# Shaping a minibinder against YajD

The site poses a problem of mixed chemistry: a binder must cover a patch of aliphatic and aromatic side chains while accommodating the charged residues and exposed backbone around it. The target is the putative HNH nuclease YajD from Clostridium beijerinckii, and the binder is a helical protein of 93 residues. Every structure and binding outcome here comes from computation, with no experimental measurement behind it.

Target sequence: MKDTVLLLCRKWVVSIIAIYRKCSICGKKVEQYKKCECEITTRRDSYKEYKKHRQDKDRQRLYSSKTWIRLRDVMYRKFMALCIVCLLKDNKIVNATTVHHVIPTEDDDSRWLDESNLCCVCSRCHQLIHNQYESKNKKEIQNILFGLIKKFEKEYG

Starting binder: SEEMALEGAERLKEIFKDDPDVVRLIQLMQMLVREEPLSDDEVRELGSLVSSRDMRRALRDRLDQVRDERDQFLIKQLMVAVRPMGKEFPRAQ

Folding the sequences together gives this model.
């Protein structure tokens, strides 16, 4: 019992706490939250730009407002600027790139400033969420995200 | 790796040098990384520290004060590591 607990604790410390890692390609030390030059992959997401022209103008006006920008900054601080999906699903520290509306403004514009409707996600998780929103799984994913917001507040709030 | 965890722990001790409970937690964590045996008292001390609400608050308060991105990342790592360790020592309030 005691030895098993200590082995698990050591595993958590060694696997999580590190300033640097070695790049699997070139072997150089890189900061843990960054990618090595060898690992850098550039992604273009140009097909979404094509589909969104008219609705994007209305959303751009809302999202460029000072009220939204201040709230977005509050949300980044609330979630430690971390993707809550990576944190709570995989116990991984990944920086967020987006403040996501769980219920989109086009579905319910009364909630666009509602803090309980907002969470921080990384680009990969944001793309996966949008793919699910275009499927029959939309409500299921929204319920999962609301649960993660509550879990974050409970465990890290 | 073990070497990198110890290096991160040394930086964390400097960040928290004015908080003896956090420094002690990090010292116990360094013993774990080095596979040094912990006494029964040290195991209880570790469990007490990783389960502490005051510990979680102290880590979050320091995260909110520090501006250096590397130090912020290390503090987040510590906060995330402490959570599952605390689960290994379940305690009633």
């Amino acid at each position: 019992m005691k030895d098993t607990v200590l082995l698990l604790c050591r595993k958590w410390v060694v696997s999580i706490i590190a300033i640097y890692r070695k790049c699997s390609i070139c072997g150089k030390k890189v900061e843990q939250y960054k990618k090595c030059e060898c690992e850098i992959t550039t992604r273009r997401d140009s097909y979404k730009e094509y589909k969104k022209h008219r609705q994007d103008k209305d959303r751009q006006r809302l999202y460029s407002s000072k009220t939204w920008i201040r709230l977005r900054d509050v949300m980044y601080r609330k979630f430690m600027a971390l993707c809550i999906v990576c944190l709570l699903k995989d116990n991984k520290i990944v920086n967020a790139t987006t403040v996501h509306h769980v219920i989109p403004t086009e579905d319910d514009d009364s909630r666009w400033l509602d803090e309980s409707n907002l969470c921080c996600v990384c680009s990969r998780c944001h793309q996966l969420i949008h793919n699910q929103y275009e499927s029959k799984n939309k409500k299921e994913i929204q319920n999962i995200l609301f649960g993660l917001i509550k879990k974050f507040e409970k465990e890290y709030g | 790796s073990e070497e990198m965890a110890l290096e991160g722990a040394e930086r964390l001790k400097e960040i928290f040098k004015d908080d003896p409970d956090v420094v002690r937690l990090i010292q116990l964590m360094q013993m774990l990384v080095r596979e040094e045996p912990l006494s029964d008292d040290e195991v209880r001390e570790l469990g007490s520290l990783v389960s502490s609400r005051d510990m979680r608050r102290a880590l979050r308060d320091r995260l909110d004060q520090v501006r250096d991105e590397r130090d912020q990342f290390l503090i987040k790592q510590l906060m995330v590591a402490v959570r599952p360790m605390g689960k290994e020592f379940p305690r009633a309030q």

In the starting model, binder helix 5 runs across target W12, I16, I17, M80 and I93, while helix 2 meets target L6, R10 and V13. All mutations are in the binder, and each mutant is compared with the parent sequence, meaning the best design up to that point.

## E69->V

Binder E69, in helix 5, lies against target Y33. The valine mutant is predicted to bind about as well as the parent sequence, which stays in place. Valine touches the same tyrosine, so this contact does not seem to need a charge.

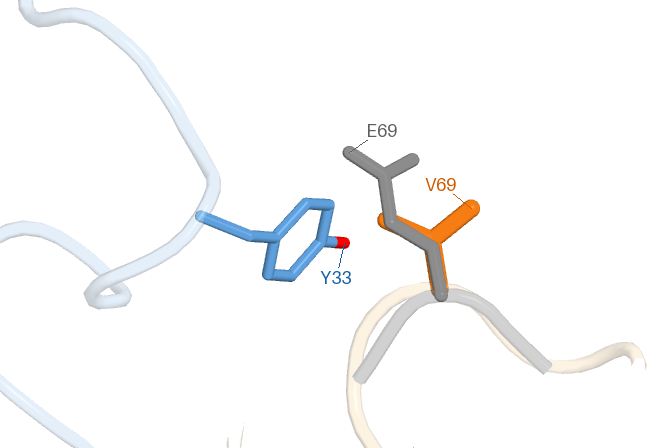
E69->V beside target Y33, with the old side chain in gray, the new one in orange and target residues in blue. Only one of the repeated predictions is pictured each time, with dashes for its possible hydrogen bonds; a bond that most other predictions lack is treated as absent in the text.

## E35->I and E69->D

Binder E35, in a loop, rests on target R10 and forms a salt bridge with it, while E69 touches target Y33. What the pair does to predicted binding is essentially nothing, and neither mutation is kept. Both new side chains hold their packing partners. The E35 salt bridge goes, but binder E2, which also pairs with R10, now packs against it and may compensate.

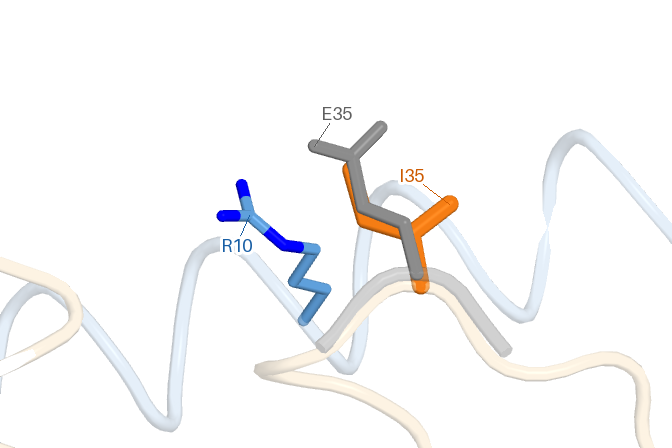
E35->I beside target R10.

## P84->Q

Consider replacing P84, which sits in helix 5 against target W12. Predicted binding improves greatly, and this mutant becomes the parent sequence.

Glutamine still lies on W12, and much of the change appears elsewhere. Binder E88 gains a hydrogen bond to W12, F73 reaches target N95 and L12 meets target I17, although A81 loses I17 and L38 loses a hydrogen bond to target K2. Proline lacks the amide hydrogen that a regular helix needs, so removing it plausibly lets helix 5 settle better along the target.

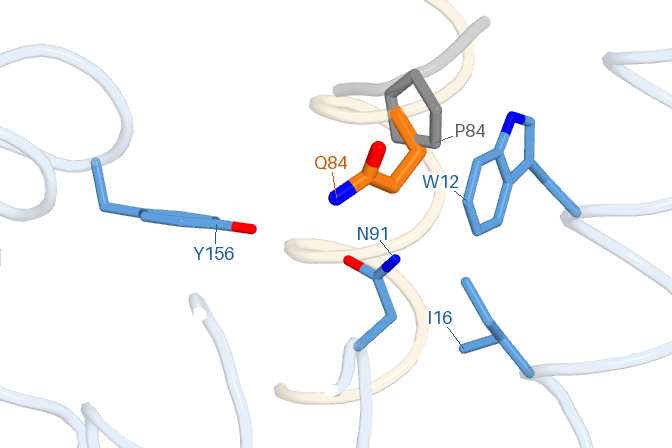
P84->Q with target W12, I16, N91 and Y156.

## A5->V, L74->I and Q77->Y

Binder A5, in helix 1, grazes target V13, V14 and I17. In helix 5, L74 rests on target I19, and Q77 lies among target I16, I17 and I93 while hydrogen bonding to the backbone of I16 and A18. The triple mutant is a much weaker predicted binder than the parent sequence and is discarded.

V5 picks up target I17, but I74 has no stable partner, and Y77 keeps the packing without the hydrogen bonds. Leaving target backbone unsatisfied is a likely cost, though the three effects cannot be separated.

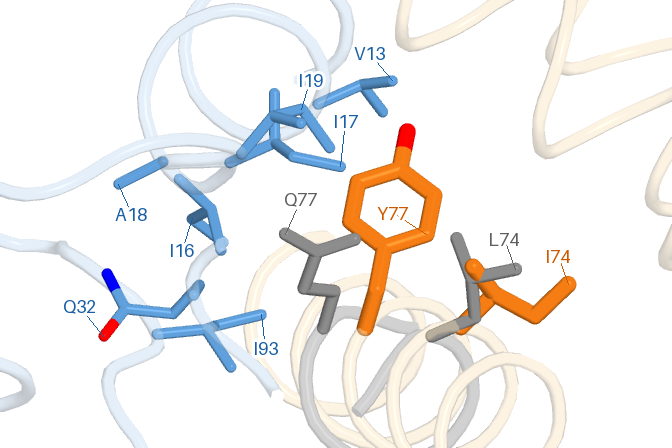
Q77->Y and L74->I near target I16, I17, A18, I19 and I93.

## R60->K and V80->G

Binder R60, in helix 4, hydrogen bonds to the backbone of target R77 and K78. V80, in helix 5, nestles against target L87, I93 and Y156. Together these mutations sharply reduce predicted binding, and the parent sequence stands.

No reliable complex emerges, so there are no new contacts to read. Glycine would empty a hydrophobic site and loosen the helix, and lysine cannot reproduce arginine's spread of hydrogen bond donors. Either could be responsible.

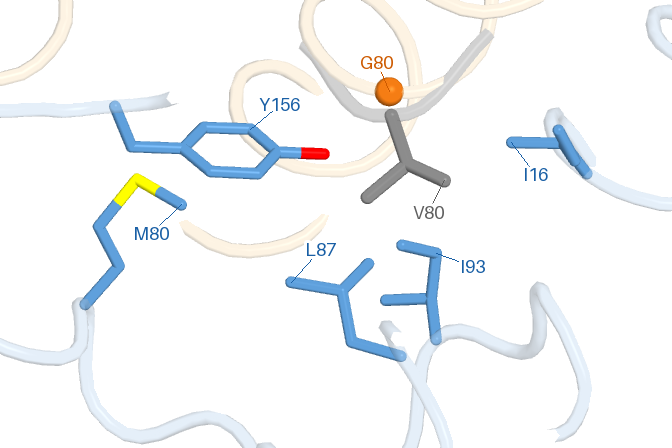
V80->G with target I16, M80, L87, I93 and Y156.

## L46->E and Q77->L

Next come L46 in helix 3, which only brushes target L6, and Q77, with its bonds to the backbone of target I16 and A18. Modelled binding falls far below that of the parent sequence, and both mutations are dropped.

E46 brings a charge to the edge of target L6 and C9. L77 still touches target I16 and I93 but cannot make the hydrogen bonds. Since tyrosine loses them too, I suspect this position needs its amide, although neither replacement is tested alone.

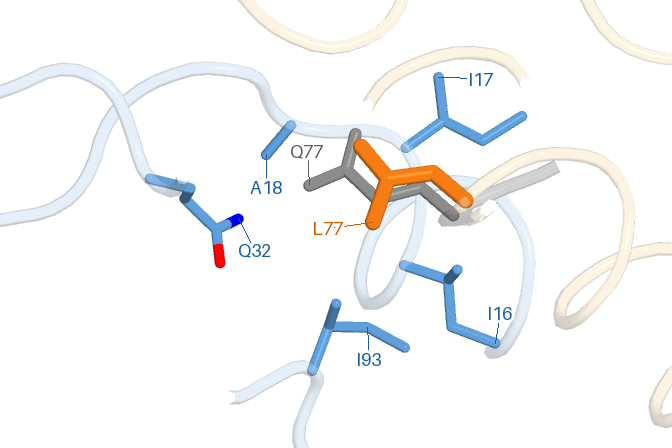
Q77->L with target I16, I17, A18, Q32 and I93.

## D40->S, R56->E and E88->I

Binder D40, in helix 3, forms a salt bridge with target K2, and R56, in helix 4, skims target E155. E88, in helix 5, lies on target L8 and C9 and hydrogen bonds to W12. This mutant is predicted to be a far weaker binder and is set aside.

Its placement on the target is too uncertain to interpret. Chemically, it removes a charge pair, puts an acid near an acid and gives up the tryptophan's hydrogen bond partner, any of which might hurt.

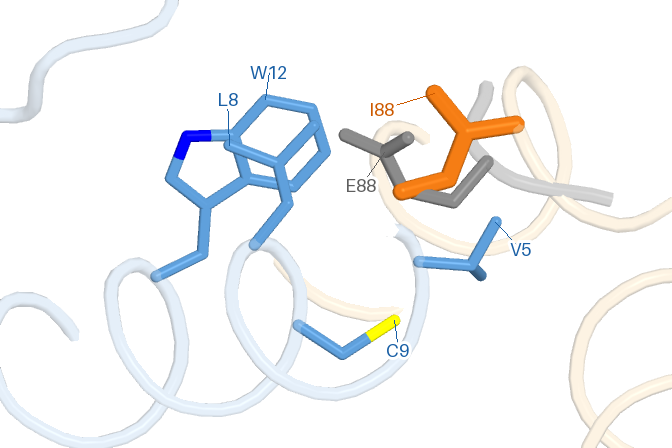
E88->I with target V5, L8, C9 and W12.

## E69->F and K76->H

Binder E69 touches target Y33. Further along helix 5, K76 lies on target L82 and hydrogen bonds to N95 and the backbone of M80. The effect on predicted binding is a large reduction, so the parent sequence is retained.

The model finds no convincing arrangement. Position 69 has tolerated valine and aspartate, which casts suspicion on histidine, probably too short to replace lysine's bonds. A bulky phenylalanine could also be at fault.

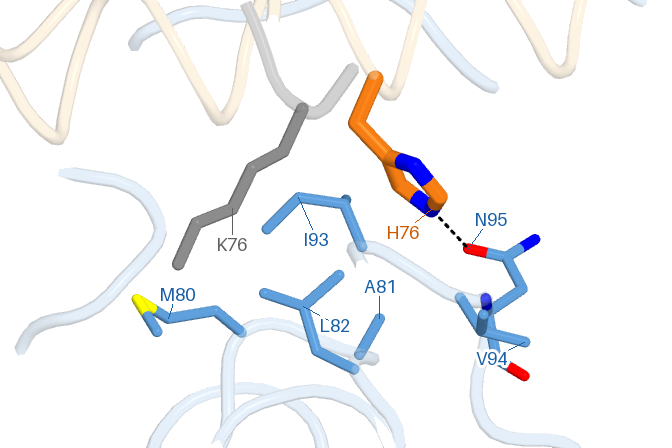
K76->H with target M80, A81, L82, I93 and N95.

## R56->A and L63->Q

Take two positions in helix 4: R56, at the fringe of target E155, and L63, which rests on target M80. This mutant worsens predicted binding and is not carried forward.

A56 makes no consistent contact and Q63 only grazes M80. Binder R60 also loses its bond to target R77, and V80 loses target Y156. A polar amide is probably a poorer neighbour for methionine than leucine is, though removing the arginine may contribute.

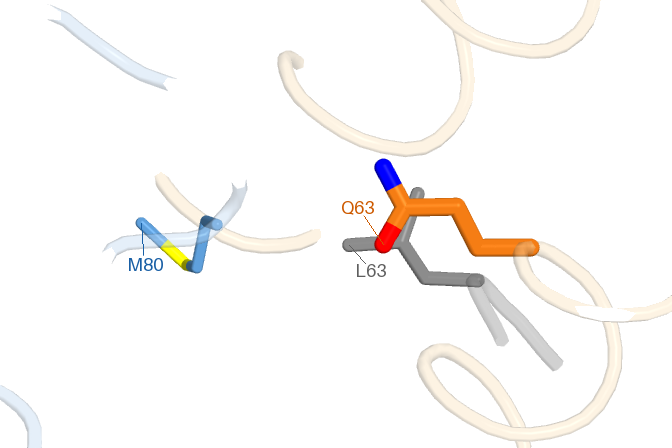
L63->Q beside target M80.

## V80->W and E88->F

Binder V80 fits against target L87, I93 and Y156, while E88 touches target L8 and C9 and bonds to W12. The doubly aromatic mutant is a much weaker binder in the prediction, and the parent sequence remains.

It yields no trustworthy binding geometry. Tryptophan may be too large for the space valine occupies, and phenylalanine cannot replace glutamate's hydrogen bond.

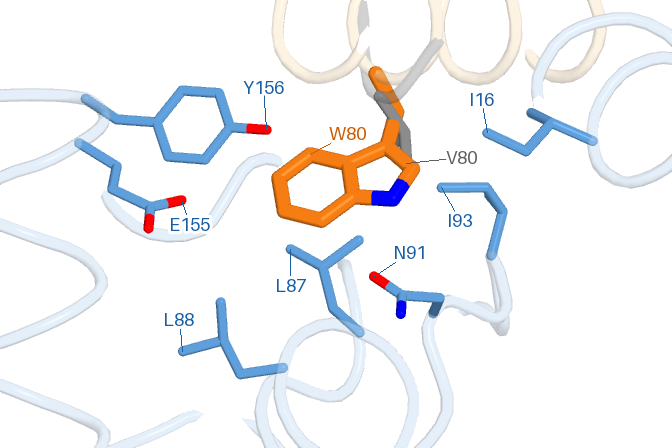
V80->W among target I16, L87, N91, I93 and Y156.

## R83->Y

Binder R83, in helix 5, lies along target E155 and Y156. Substituting tyrosine reduces predicted binding, and arginine stays.

Tyrosine keeps both neighbours and even hydrogen bonds to the backbone of E155, so the contacts do not explain the decline. One possibility is that positive charge suits this acidic end of the target.

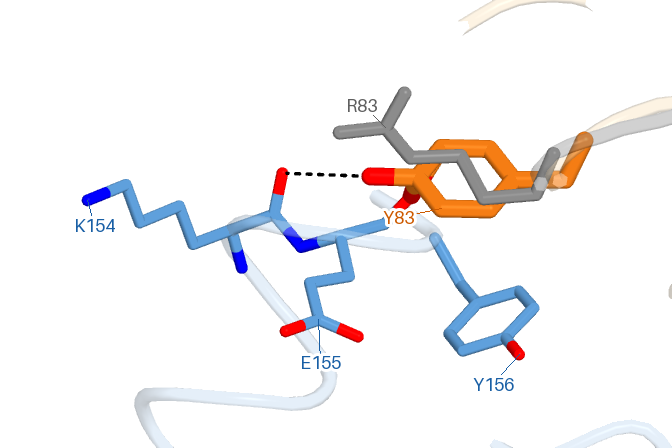
R83->Y with target K154, E155 and Y156.

## D64->F and P90->E

Consider D64 in helix 4, which scarcely reaches target R77, together with P90 in helix 5, which has no regular target partner. Predicted binding improves, and the parent sequence now carries both mutations alongside P84->Q.

F64 packs against R77, as an aromatic ring can against arginine's long chain and flat guanidinium. E90 remains off the interface, but replacing another proline may help the helix. The credit belongs to the pair.

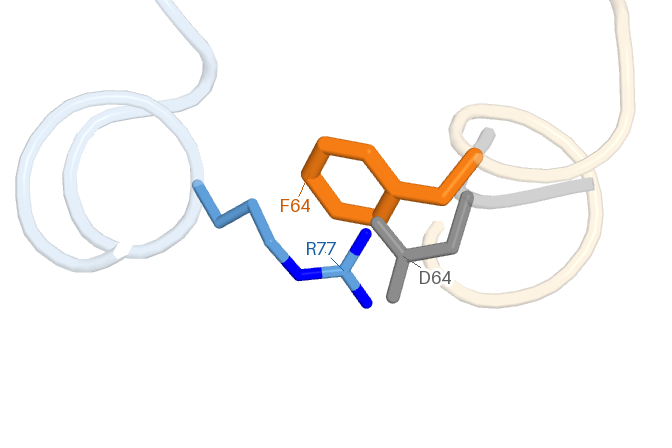
D64->F beside target R77.

## G8->D, E35->L and Q84->R

Binder G8, in helix 1, lightly touches target I17 and I19. E35 pairs with target R10, and Q84 lies on target W12. This mutant is predicted to bind more weakly than the parent sequence and is rejected.

R84 keeps W12 and adds hydrogen bonds to target N91 and the backbone of L87. However, L35 gives up the salt bridge, D8 places a charge beside target I17, and binder Q77 loses I17 and its bond to target A18. That disturbance may outweigh the new bonds, but no single mutation can be blamed.

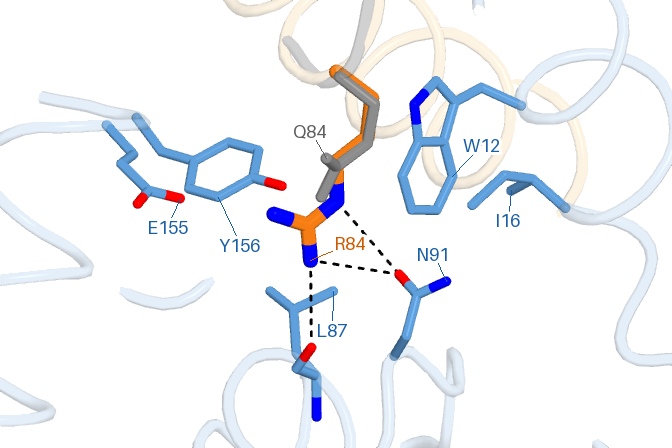
Q84->R with target W12, I16, L87, N91 and Y156.

## M4->D, A9->L and R70->K

In helix 1, M4 now only skirts target I17, A18 and Y20, and A9 grazes I17. R70, in helix 5, rests on target I19. Predicted binding is essentially unchanged, as is the parent sequence.

D4 packs on target A18 and I19 and hydrogen bonds to the backbone of I19 and Y20. L9 meets target I17, and K70 shifts to target Y33 and a salt bridge with E31. These additions bring no net gain, perhaps because exposed polar groups are already well satisfied by water.

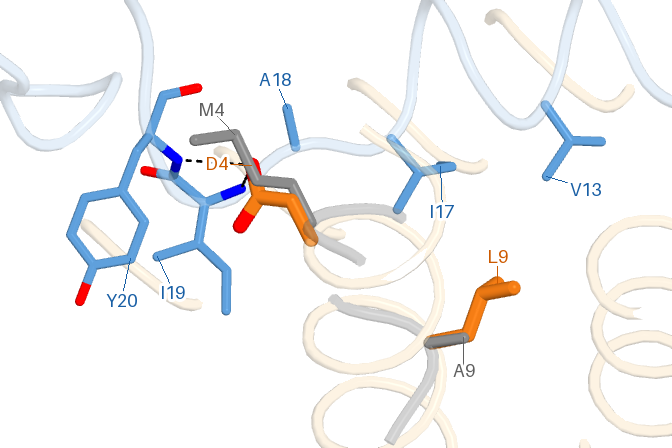
M4->D and A9->L near target V13, I17, A18, I19 and Y20.

## M4->D

Here M4, with its glancing contacts to target I17, A18 and Y20, changes alone. The mutation leaves predicted binding about where it was and is not adopted. Aspartate again bonds to the backbone of target I19 and Y20, and the cost of shedding its water may cancel that benefit.

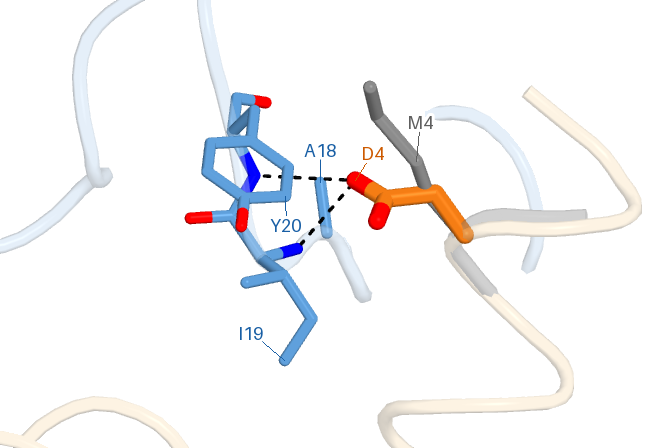
M4->D with target A18, I19 and Y20.

## A9->L, R70->K and M79->I

Binder A9 grazes target I17, R70 rests on target I19, and M79, in helix 5, touches target M80. This mutant is a stronger predicted binder and becomes the parent sequence.

L9 packs on I17, K70 stays on I19, and I79 contacts both M80 and target Y156, while binder L32 loses its packing on target R10. Because A9->L and R70->K added little alongside M4->D, the wider hydrophobic contact at 79 is an attractive explanation, but M79->I is never isolated.

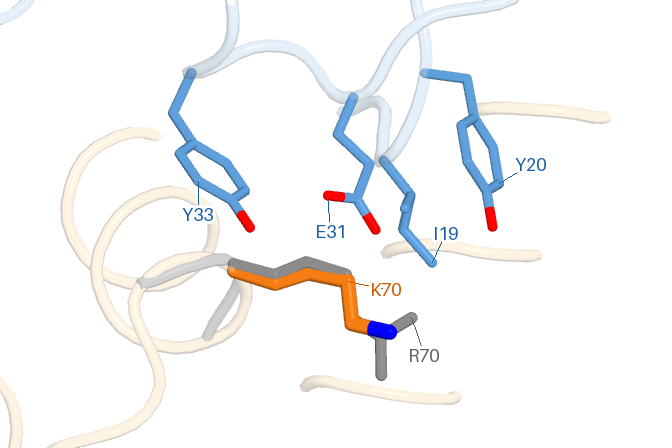
R70->K with target I19, Y20, E31 and Y33.

## The final design

The best design overall carries A9->L, D64->F, R70->K, M79->I, P84->Q and P90->E. It is predicted to bind far better than the starting binder, with a confidently modelled interface.

Final binder: SEEMALEGLERLKEIFKDDPDVVRLIQLMQMLVREEPLSDDEVRELGSLVSSRDMRRALRDRLFQVRDEKDQFLIKQLIVAVRQMGKEFERAQ

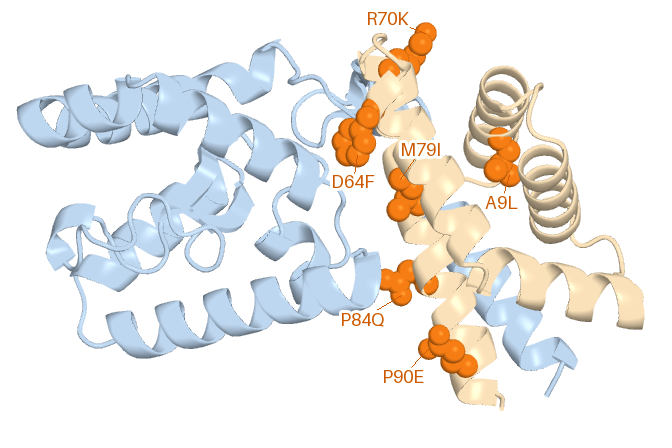
The final complex, with the target in pale blue, the binder in pale orange and side chains that differ from the start as orange spheres.

## What this target wants

The predictions favor a binder built around helix 5, with glutamine in place of proline at 84, beside target W12. That is the one large gain traced to a single mutation. They also favor R83 over tyrosine beside target E155.

The remaining preferences are inferred from combined mutations. Hydrophobic side chains should fit their sites: valine at 80 against target L87, I93 and Y156, leucine at 63 and isoleucine at 79 against target M80, phenylalanine at 64 against target R77, and leucine at 9 against target I17. Between these, the models favor keeping binder Q77, K76 and R60 to satisfy target backbone, and E88 to bond with target W12. Binder L32, V33, F73, M85 and F89 supply further packing, but are never varied.

Positions 4, 35 and 69 tolerate some substitutions without predicted gain. The predictions argue against proline at 84, drastic size changes at 80, and trading the polar side chains at 77 and 88 for hydrophobic bulk. An extra hydrogen bond, by itself, does not reliably improve modelled binding to this surface.